# Reshaping a minibinder against gamma-glutamylcyclotransferase

The surface that this binder covered on its target, a gamma-glutamylcyclotransferase from Alphaproteobacteria, combined a largely hydrophobic helical patch with loops bearing aromatic side chains and accessible backbone groups. The binder was a three-helix protein of 76 residues. All structures and outcomes here are computational predictions, and none comes from an assay.

Target sequence: MDHLFVYGSLQPGEANELVMKGIGGEWRKATIKGRWHEEGWGYVNHGLRGMVVDADGQEISGYIFTSSNLKSHWAMLDEFEGSDYERVETSAICPNGESVGVYVYALKRG

Starting binder: MSAEEALEELIDLFDKRVKKKRKFFEELSKTTGKSSEEFEENIKNQKEEFNEFVEEFEEDGDEEAFVKMMEKFFFV

Each variant was built on, and compared with, the baseline: the best design up to that point. Substitutions always refer to the binder.

## K21V + F25L

In helix 1, K21 hydrogen-bonded to target N16 and the A15 backbone and lay against target F80, while F25 covered target L18 and V19. The modelled interaction was essentially unchanged. V21 touched target L18 and F80, and L25 kept only L18. Binder R17 switched partners to take over the hydrogen bonds, which may have compensated.

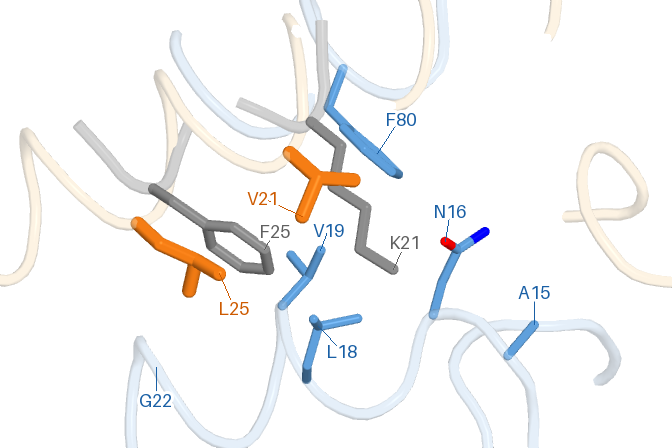
K21V + F25L near target A15, N16, L18, V19 and F80, with old side chains gray, new ones orange and target residues blue. Only one of the repeated predictions is pictured each time, with dashes for its possible hydrogen bonds; some don't hold up in repeat predictions, and the text doesn't count them.

## L13K + E63R

L13 rested on target W41, and E63, in helix 3, on target Y43 and V44. Predicted binding stayed about the same. K13 formed a salt bridge with target D84, whereas R63 only grazed target N45 and H46. Polar gains may have balanced the lost packing.

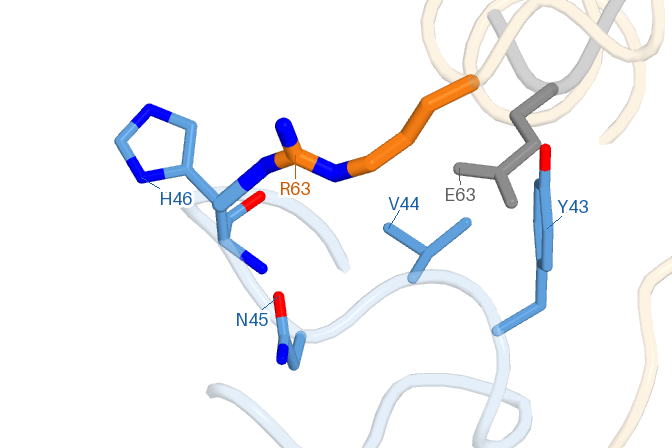
E63R beside target Y43, V44, N45 and H46.

## K21R + F39V

K21 contacted target A15, N16 and F80, and F39, in helix 2, leaned on target L18. The pair was predicted to impair binding. R21 retained only the bond to target N16, and V39 made no lasting contact, suggesting that valine was too short to reach.

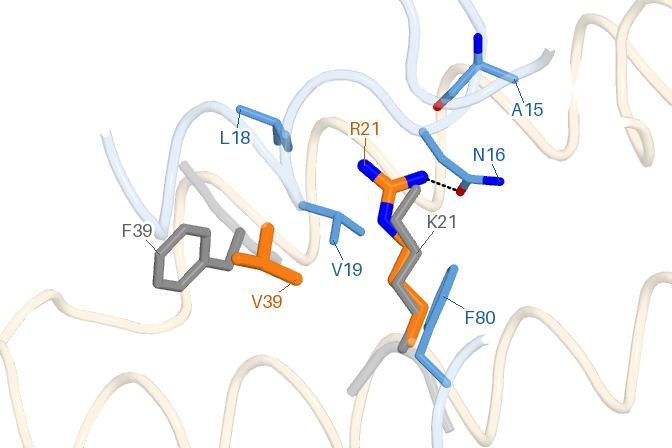
K21R + F39V with target A15, N16, L18, V19 and F80.

## L28R + F75N

L28, in helix 1, sat against target G22 and H73. In the binder's tail, F75 lay among target Y7, G8, W36, R49 and G50, its backbone bonded to target S9. This variant was expected to be a far weaker binder. It could not be placed reliably on the target, so contacts offered no explanation, although both substitutions made a hydrophobic interface residue polar.

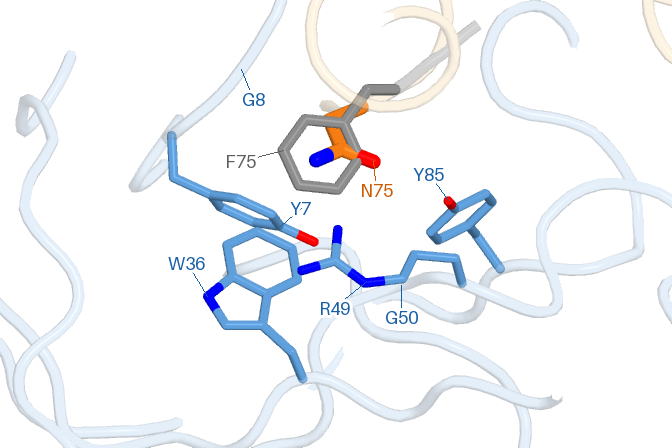
F75N with target Y7, G8, W36, R49, G50 and Y85.

## L28K + E63L

L28 touched target G22 and H73, and E63 touched target Y43 and V44. The modelled interaction became much weaker, again without a trustworthy binding geometry. The common thread with the previous variant was a positive charge at binder position 28, a plausible but unisolated cause.

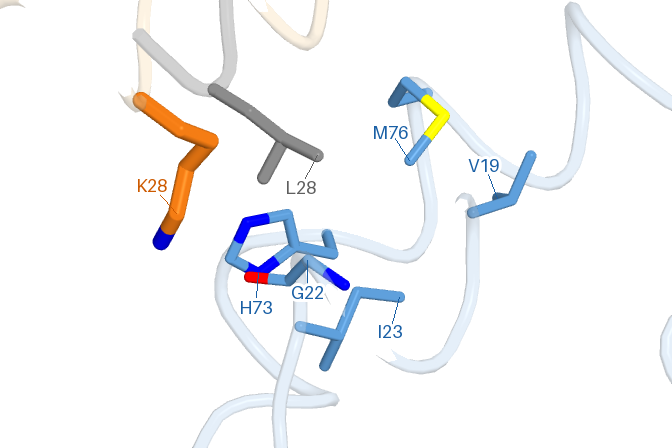
L28K with target V19, G22, I23, H73 and M76.

## K21R + F39W

These substitutions revisited K21, at target A15, N16 and F80, and F39, at target L18. The variant was comparable to the baseline by the score. R21 held target N16 and F80, while W39 just brushed L18. Since K21R + F39V had fared worse, tryptophan evidently suited position 39 better than valine, perhaps because its bulk supported neighbouring side chains.

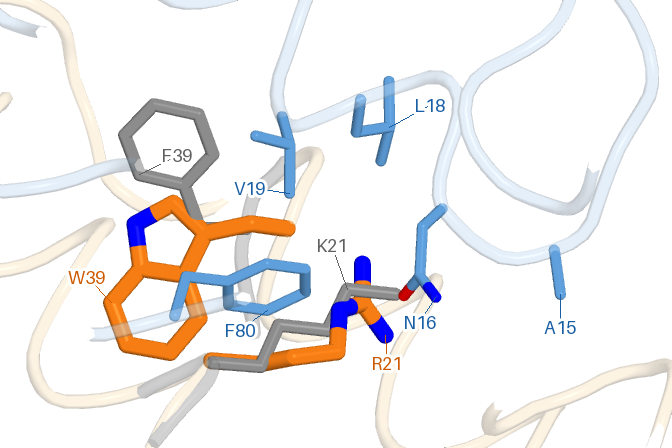
K21R + F39W with target A15, N16, L18, V19 and F80.

## K34D + V76W

K34, in a loop, skimmed target K21 and G22. The terminal V76 nestled among target Y7, E81, Y85 and Y105, with a backbone bond to G8. Little change in binding was predicted. D34 had no stable partner, while W76 bonded to target Y7, G8 and E81 and contacted L10, F80 and Y85. The site apparently had room for a large ring.

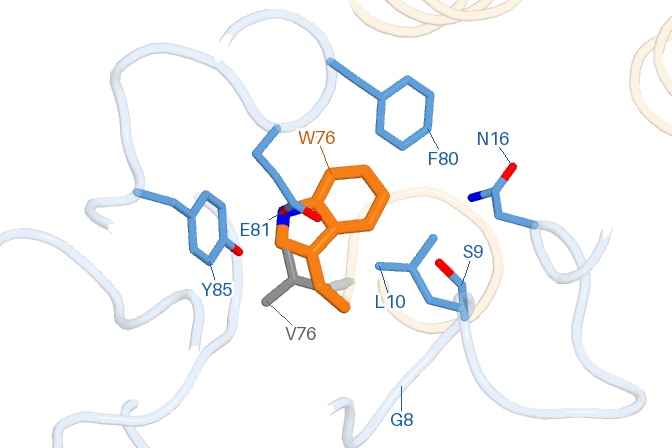
V76W among target G8, L10, F80, E81 and Y85.

## F24Y + V76S

F24, in helix 1, pressed into target V19, I23, M76 and L77, while V76 met target Y7, E81, Y85 and Y105. The result was inferior by the score. Y24 bonded to the target V19 backbone but lost I23 and L77. S76 added bonds to target L10 and E81 but lost Y85 and Y105. The new hydrogen bonds probably did not repay the lost hydrophobic packing.

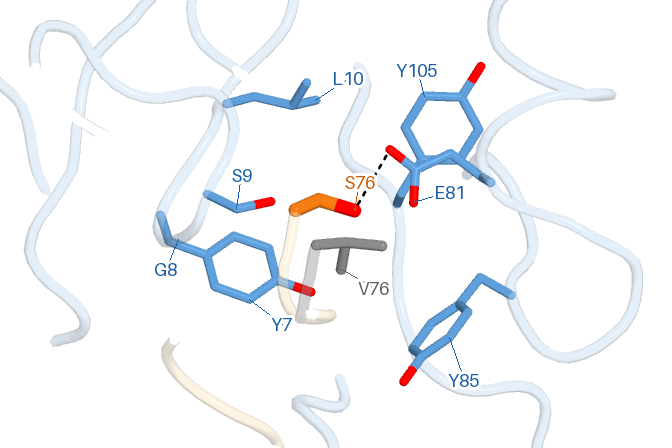
V76S among target Y7, G8, L10, E81, Y85 and Y105.

## K21L + M70R

K21 bonded to target A15 and N16 and touched F80, while M70, in helix 3, lay on target W41. This pair was predicted to improve binding and became the baseline. L21 kept only target F80, and R70 stayed on W41. Binder Q46 now bonded to target A15 and N16, and the binder G61 backbone to target Y43. Leucine may have suited the hydrophobic surroundings while Q46 satisfied the polar groups, but neither substitution was tested alone.

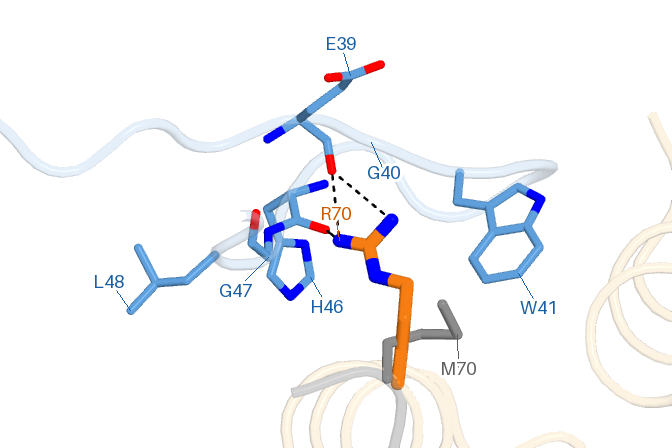
M70R near target E39, W41, H46 and L48.

## D12E + F75G

D12, in helix 1, had no regular target partner, whereas F75 contacted target Y7, G8, W36, L48, R49 and G50. The modelled interaction held roughly steady. E12 remained unengaged, and G75 lost the ring's packing but kept the backbone bonds to target S9. In this baseline, the main chain at position 75 may have mattered more than its side chain.

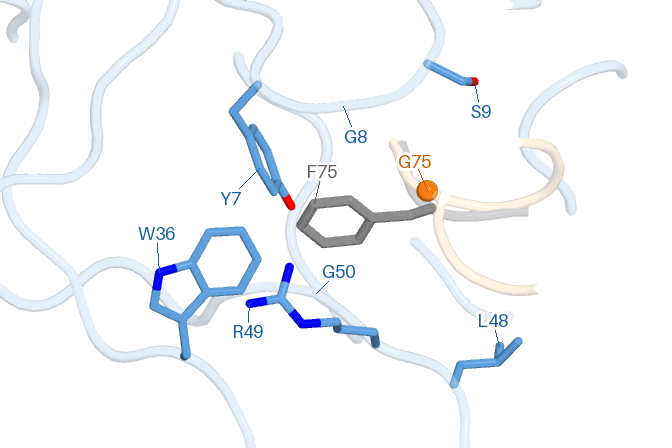
F75G with target Y7, G8, S9, W36, L48, R49 and G50.

## K20R + L28F

In helix 1, K20 lightly touched target E79, F80 and G82, and L28 now fitted against target G22 and I23. The variant was expected to be a weaker binder. R20 settled onto target F80, but F28 lost target I23. A rigid ring may have fitted there less well than leucine, though K20R could also have contributed.

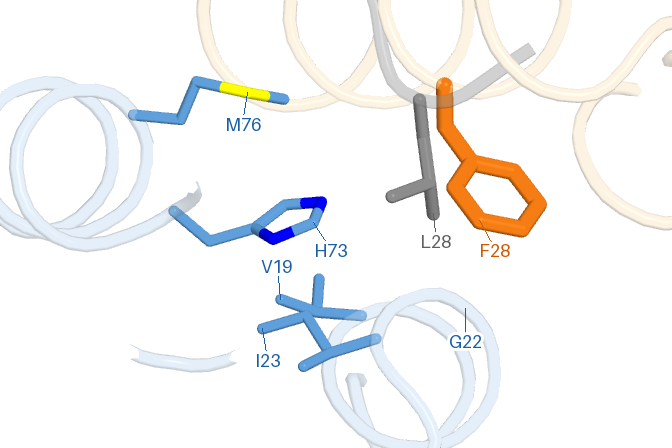
L28F against target V19, G22, I23, H73 and M76.

## A6V + F24I

A6, early in helix 1, lay against target Y43, and F24 spanned target V19, I23, M76, L77 and F80. The modelled interaction got weaker. I24 no longer reached target I23 or L77. V6 scarcely met target Y43, which also lost its contacts with binder A3, F57 and G61. Either crowding at position 6 or shorter reach at 24 could explain this.

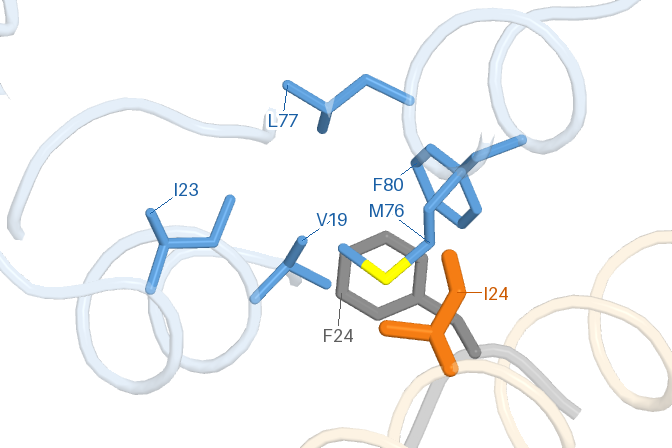
F24I against target V19, I23, M76, L77 and F80.

## E64L + F73V

In helix 3, E64 had no persistent target contact, while F73 touched target A15 and bonded through its backbone to target N16. This variant was far superior by the score, and both substitutions joined K21L + M70R in the baseline.

Neither new residue engaged the target steadily, so direct contacts did not explain the gain. Elsewhere, binder E63 met target G42, and the backbones of binder K72 and F74 bonded to target N16 and S9, respectively. Binder F75 now lay against target N16 and F80. The tail seemed to have shifted register, possibly into a better fit.

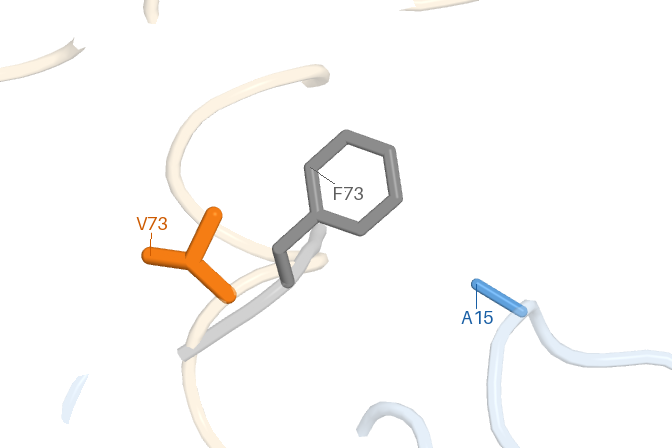
F73V beside target A15.

## F24V + V76L

F24 covered target V19, I23, M76, L77 and F80. V76 touched target Y7 and Y85, with backbone bonds to G8 and L10. The substitutions were predicted to impair binding severely. V24 lost target I23 and L77, and L76 kept its packing but lost the bond to target L10. Both anchoring points had probably loosened.

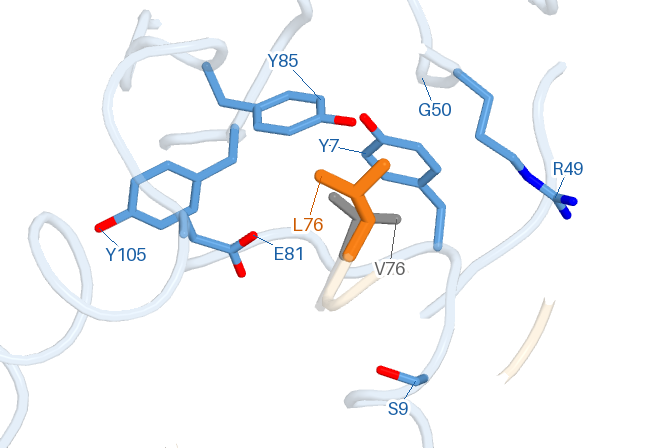
V76L among target Y7, S9, E81, Y85 and Y105.

## K23Y + F57L

K23, in helix 1, formed a salt bridge with target E79, and F57, in helix 2, rested on target Y43. A weaker binder was expected from this pair. Y23 hardly reached target E79, and L57 had no lasting contact. Losing the charge pair, the aromatic packing or both was the likely cost.

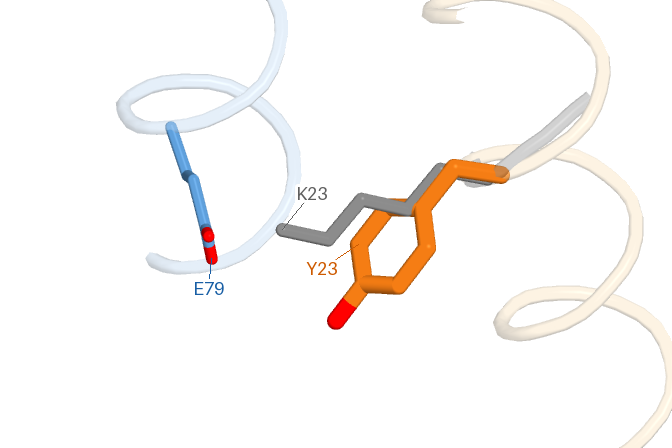
K23Y beside target E79.

## F24V + F75Y

F24 occupied the hydrophobic patch around target I23 and L77, and F75 lay on target N16 and F80. The modelled interaction became far weaker. V24 again fell short of target I23 and L77. Y75 moved to target G8 and W36, with backbone bonds to S9, while binder K72 released target A15 and N16. This resembled the tail's earlier register and may have undone the previous gain.

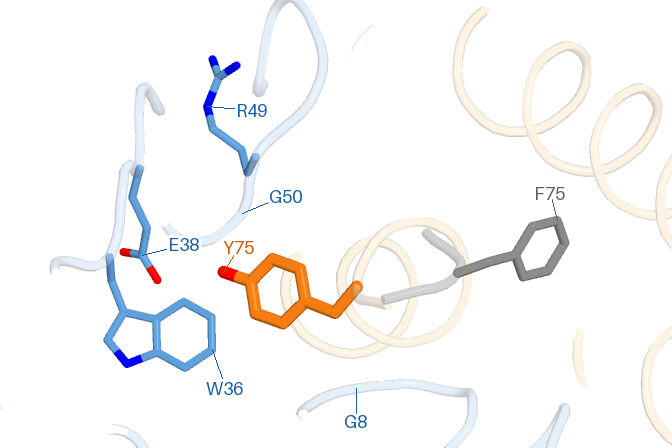
F75Y near target G8, W36, E38, R49 and G50, with the old binder superimposed on the new pose.

## M1P + F24V

The N-terminal M1 touched target V44, and F24 contacted target V19, I23, M76, L77 and F80. By the score, the variant was inferior. P1 met target W41, V24 lost target I23 and L77, and binder K23 lost its salt bridge. Every F24V variant shared the loss of that packing, which implicated the valine, although the size of the penalty varied with its partner substitution.

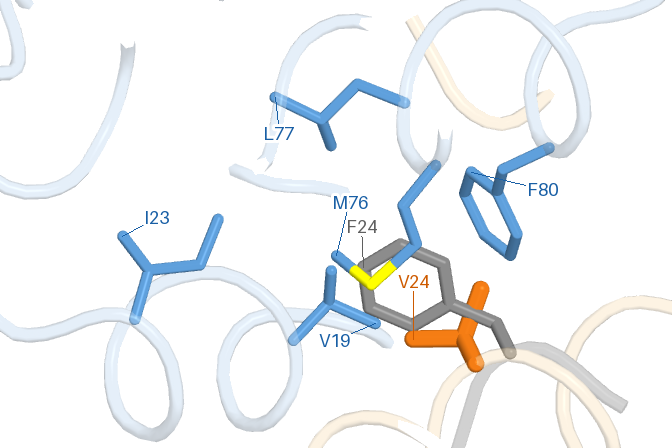
F24V against target V19, I23, M76, L77 and F80.

## K23Y + F75S

K23 paired with target E79, and F75 leaned on target N16 and F80. This variant was expected to be a much weaker binder. Y23 made no stable contact, and S75 offered only a backbone bond to target S9. The penalty exceeded that of K23Y + F57L, hinting that the F75 ring, apparently dispensable earlier, mattered once the tail had shifted.

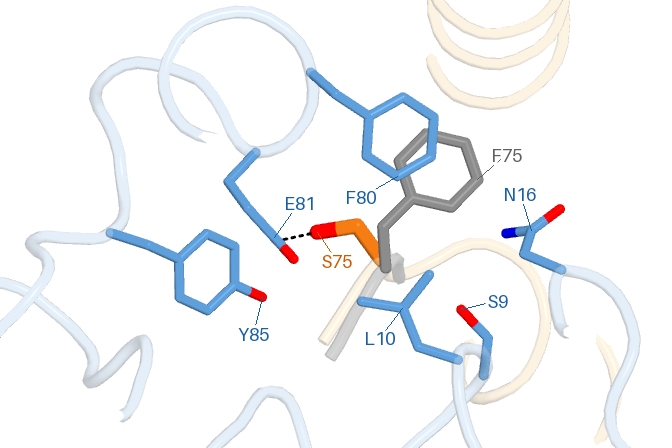
F75S with target S9, L10, N16, F80, E81 and Y85.

## The final design: K21L + E64L + M70R + F73V

The best design overall carried these four substitutions. It was far superior to the start by the score, and its interface was predicted with confidence.

Final binder: MSAEEALEELIDLFDKRVKKLRKFFEELSKTTGKSSEEFEENIKNQKEEFNEFVEEFEEDGDELAFVKMREKVFFV

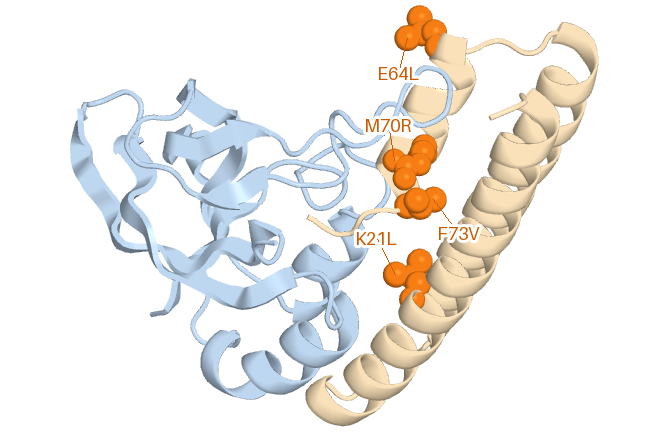
The final complex, with the target pale blue, the binder pale orange and the side chains of K21L + E64L + M70R + F73V as orange spheres.

## What this target wants from a binder

Because substitutions came in pairs, preferences at single positions remain inferences. On the target's helical patch, the predictions favored well-fitted hydrophobic side chains: phenylalanine at binder position 24 reaching target I23 and L77, leucine at 28 against target G22 and I23, and an aromatic at 39 near target L18. Binder L21 suited target F80, while at the polar edges binder K23 paired with target E79 and binder Q46 with target N16.

Around target Y43, the predictions favored keeping the binder's small A6 and aromatic F57. In the tail, they favored backbone bonds to target G8, S9 and L10 and a hydrophobic residue at 76 against target Y85. The best arrangement put binder F75 on target N16 and F80, and came with L64 and V73, neither of which steadily touched the target.

The predictions argued against tyrosine, isoleucine or valine at binder position 24, positive charge or phenylalanine at 28, valine at 39, tyrosine at 23, and small polar residues at 75 or 76. Where new hydrogen bonds came at the expense of the packing around binder F24, predicted binding still fell.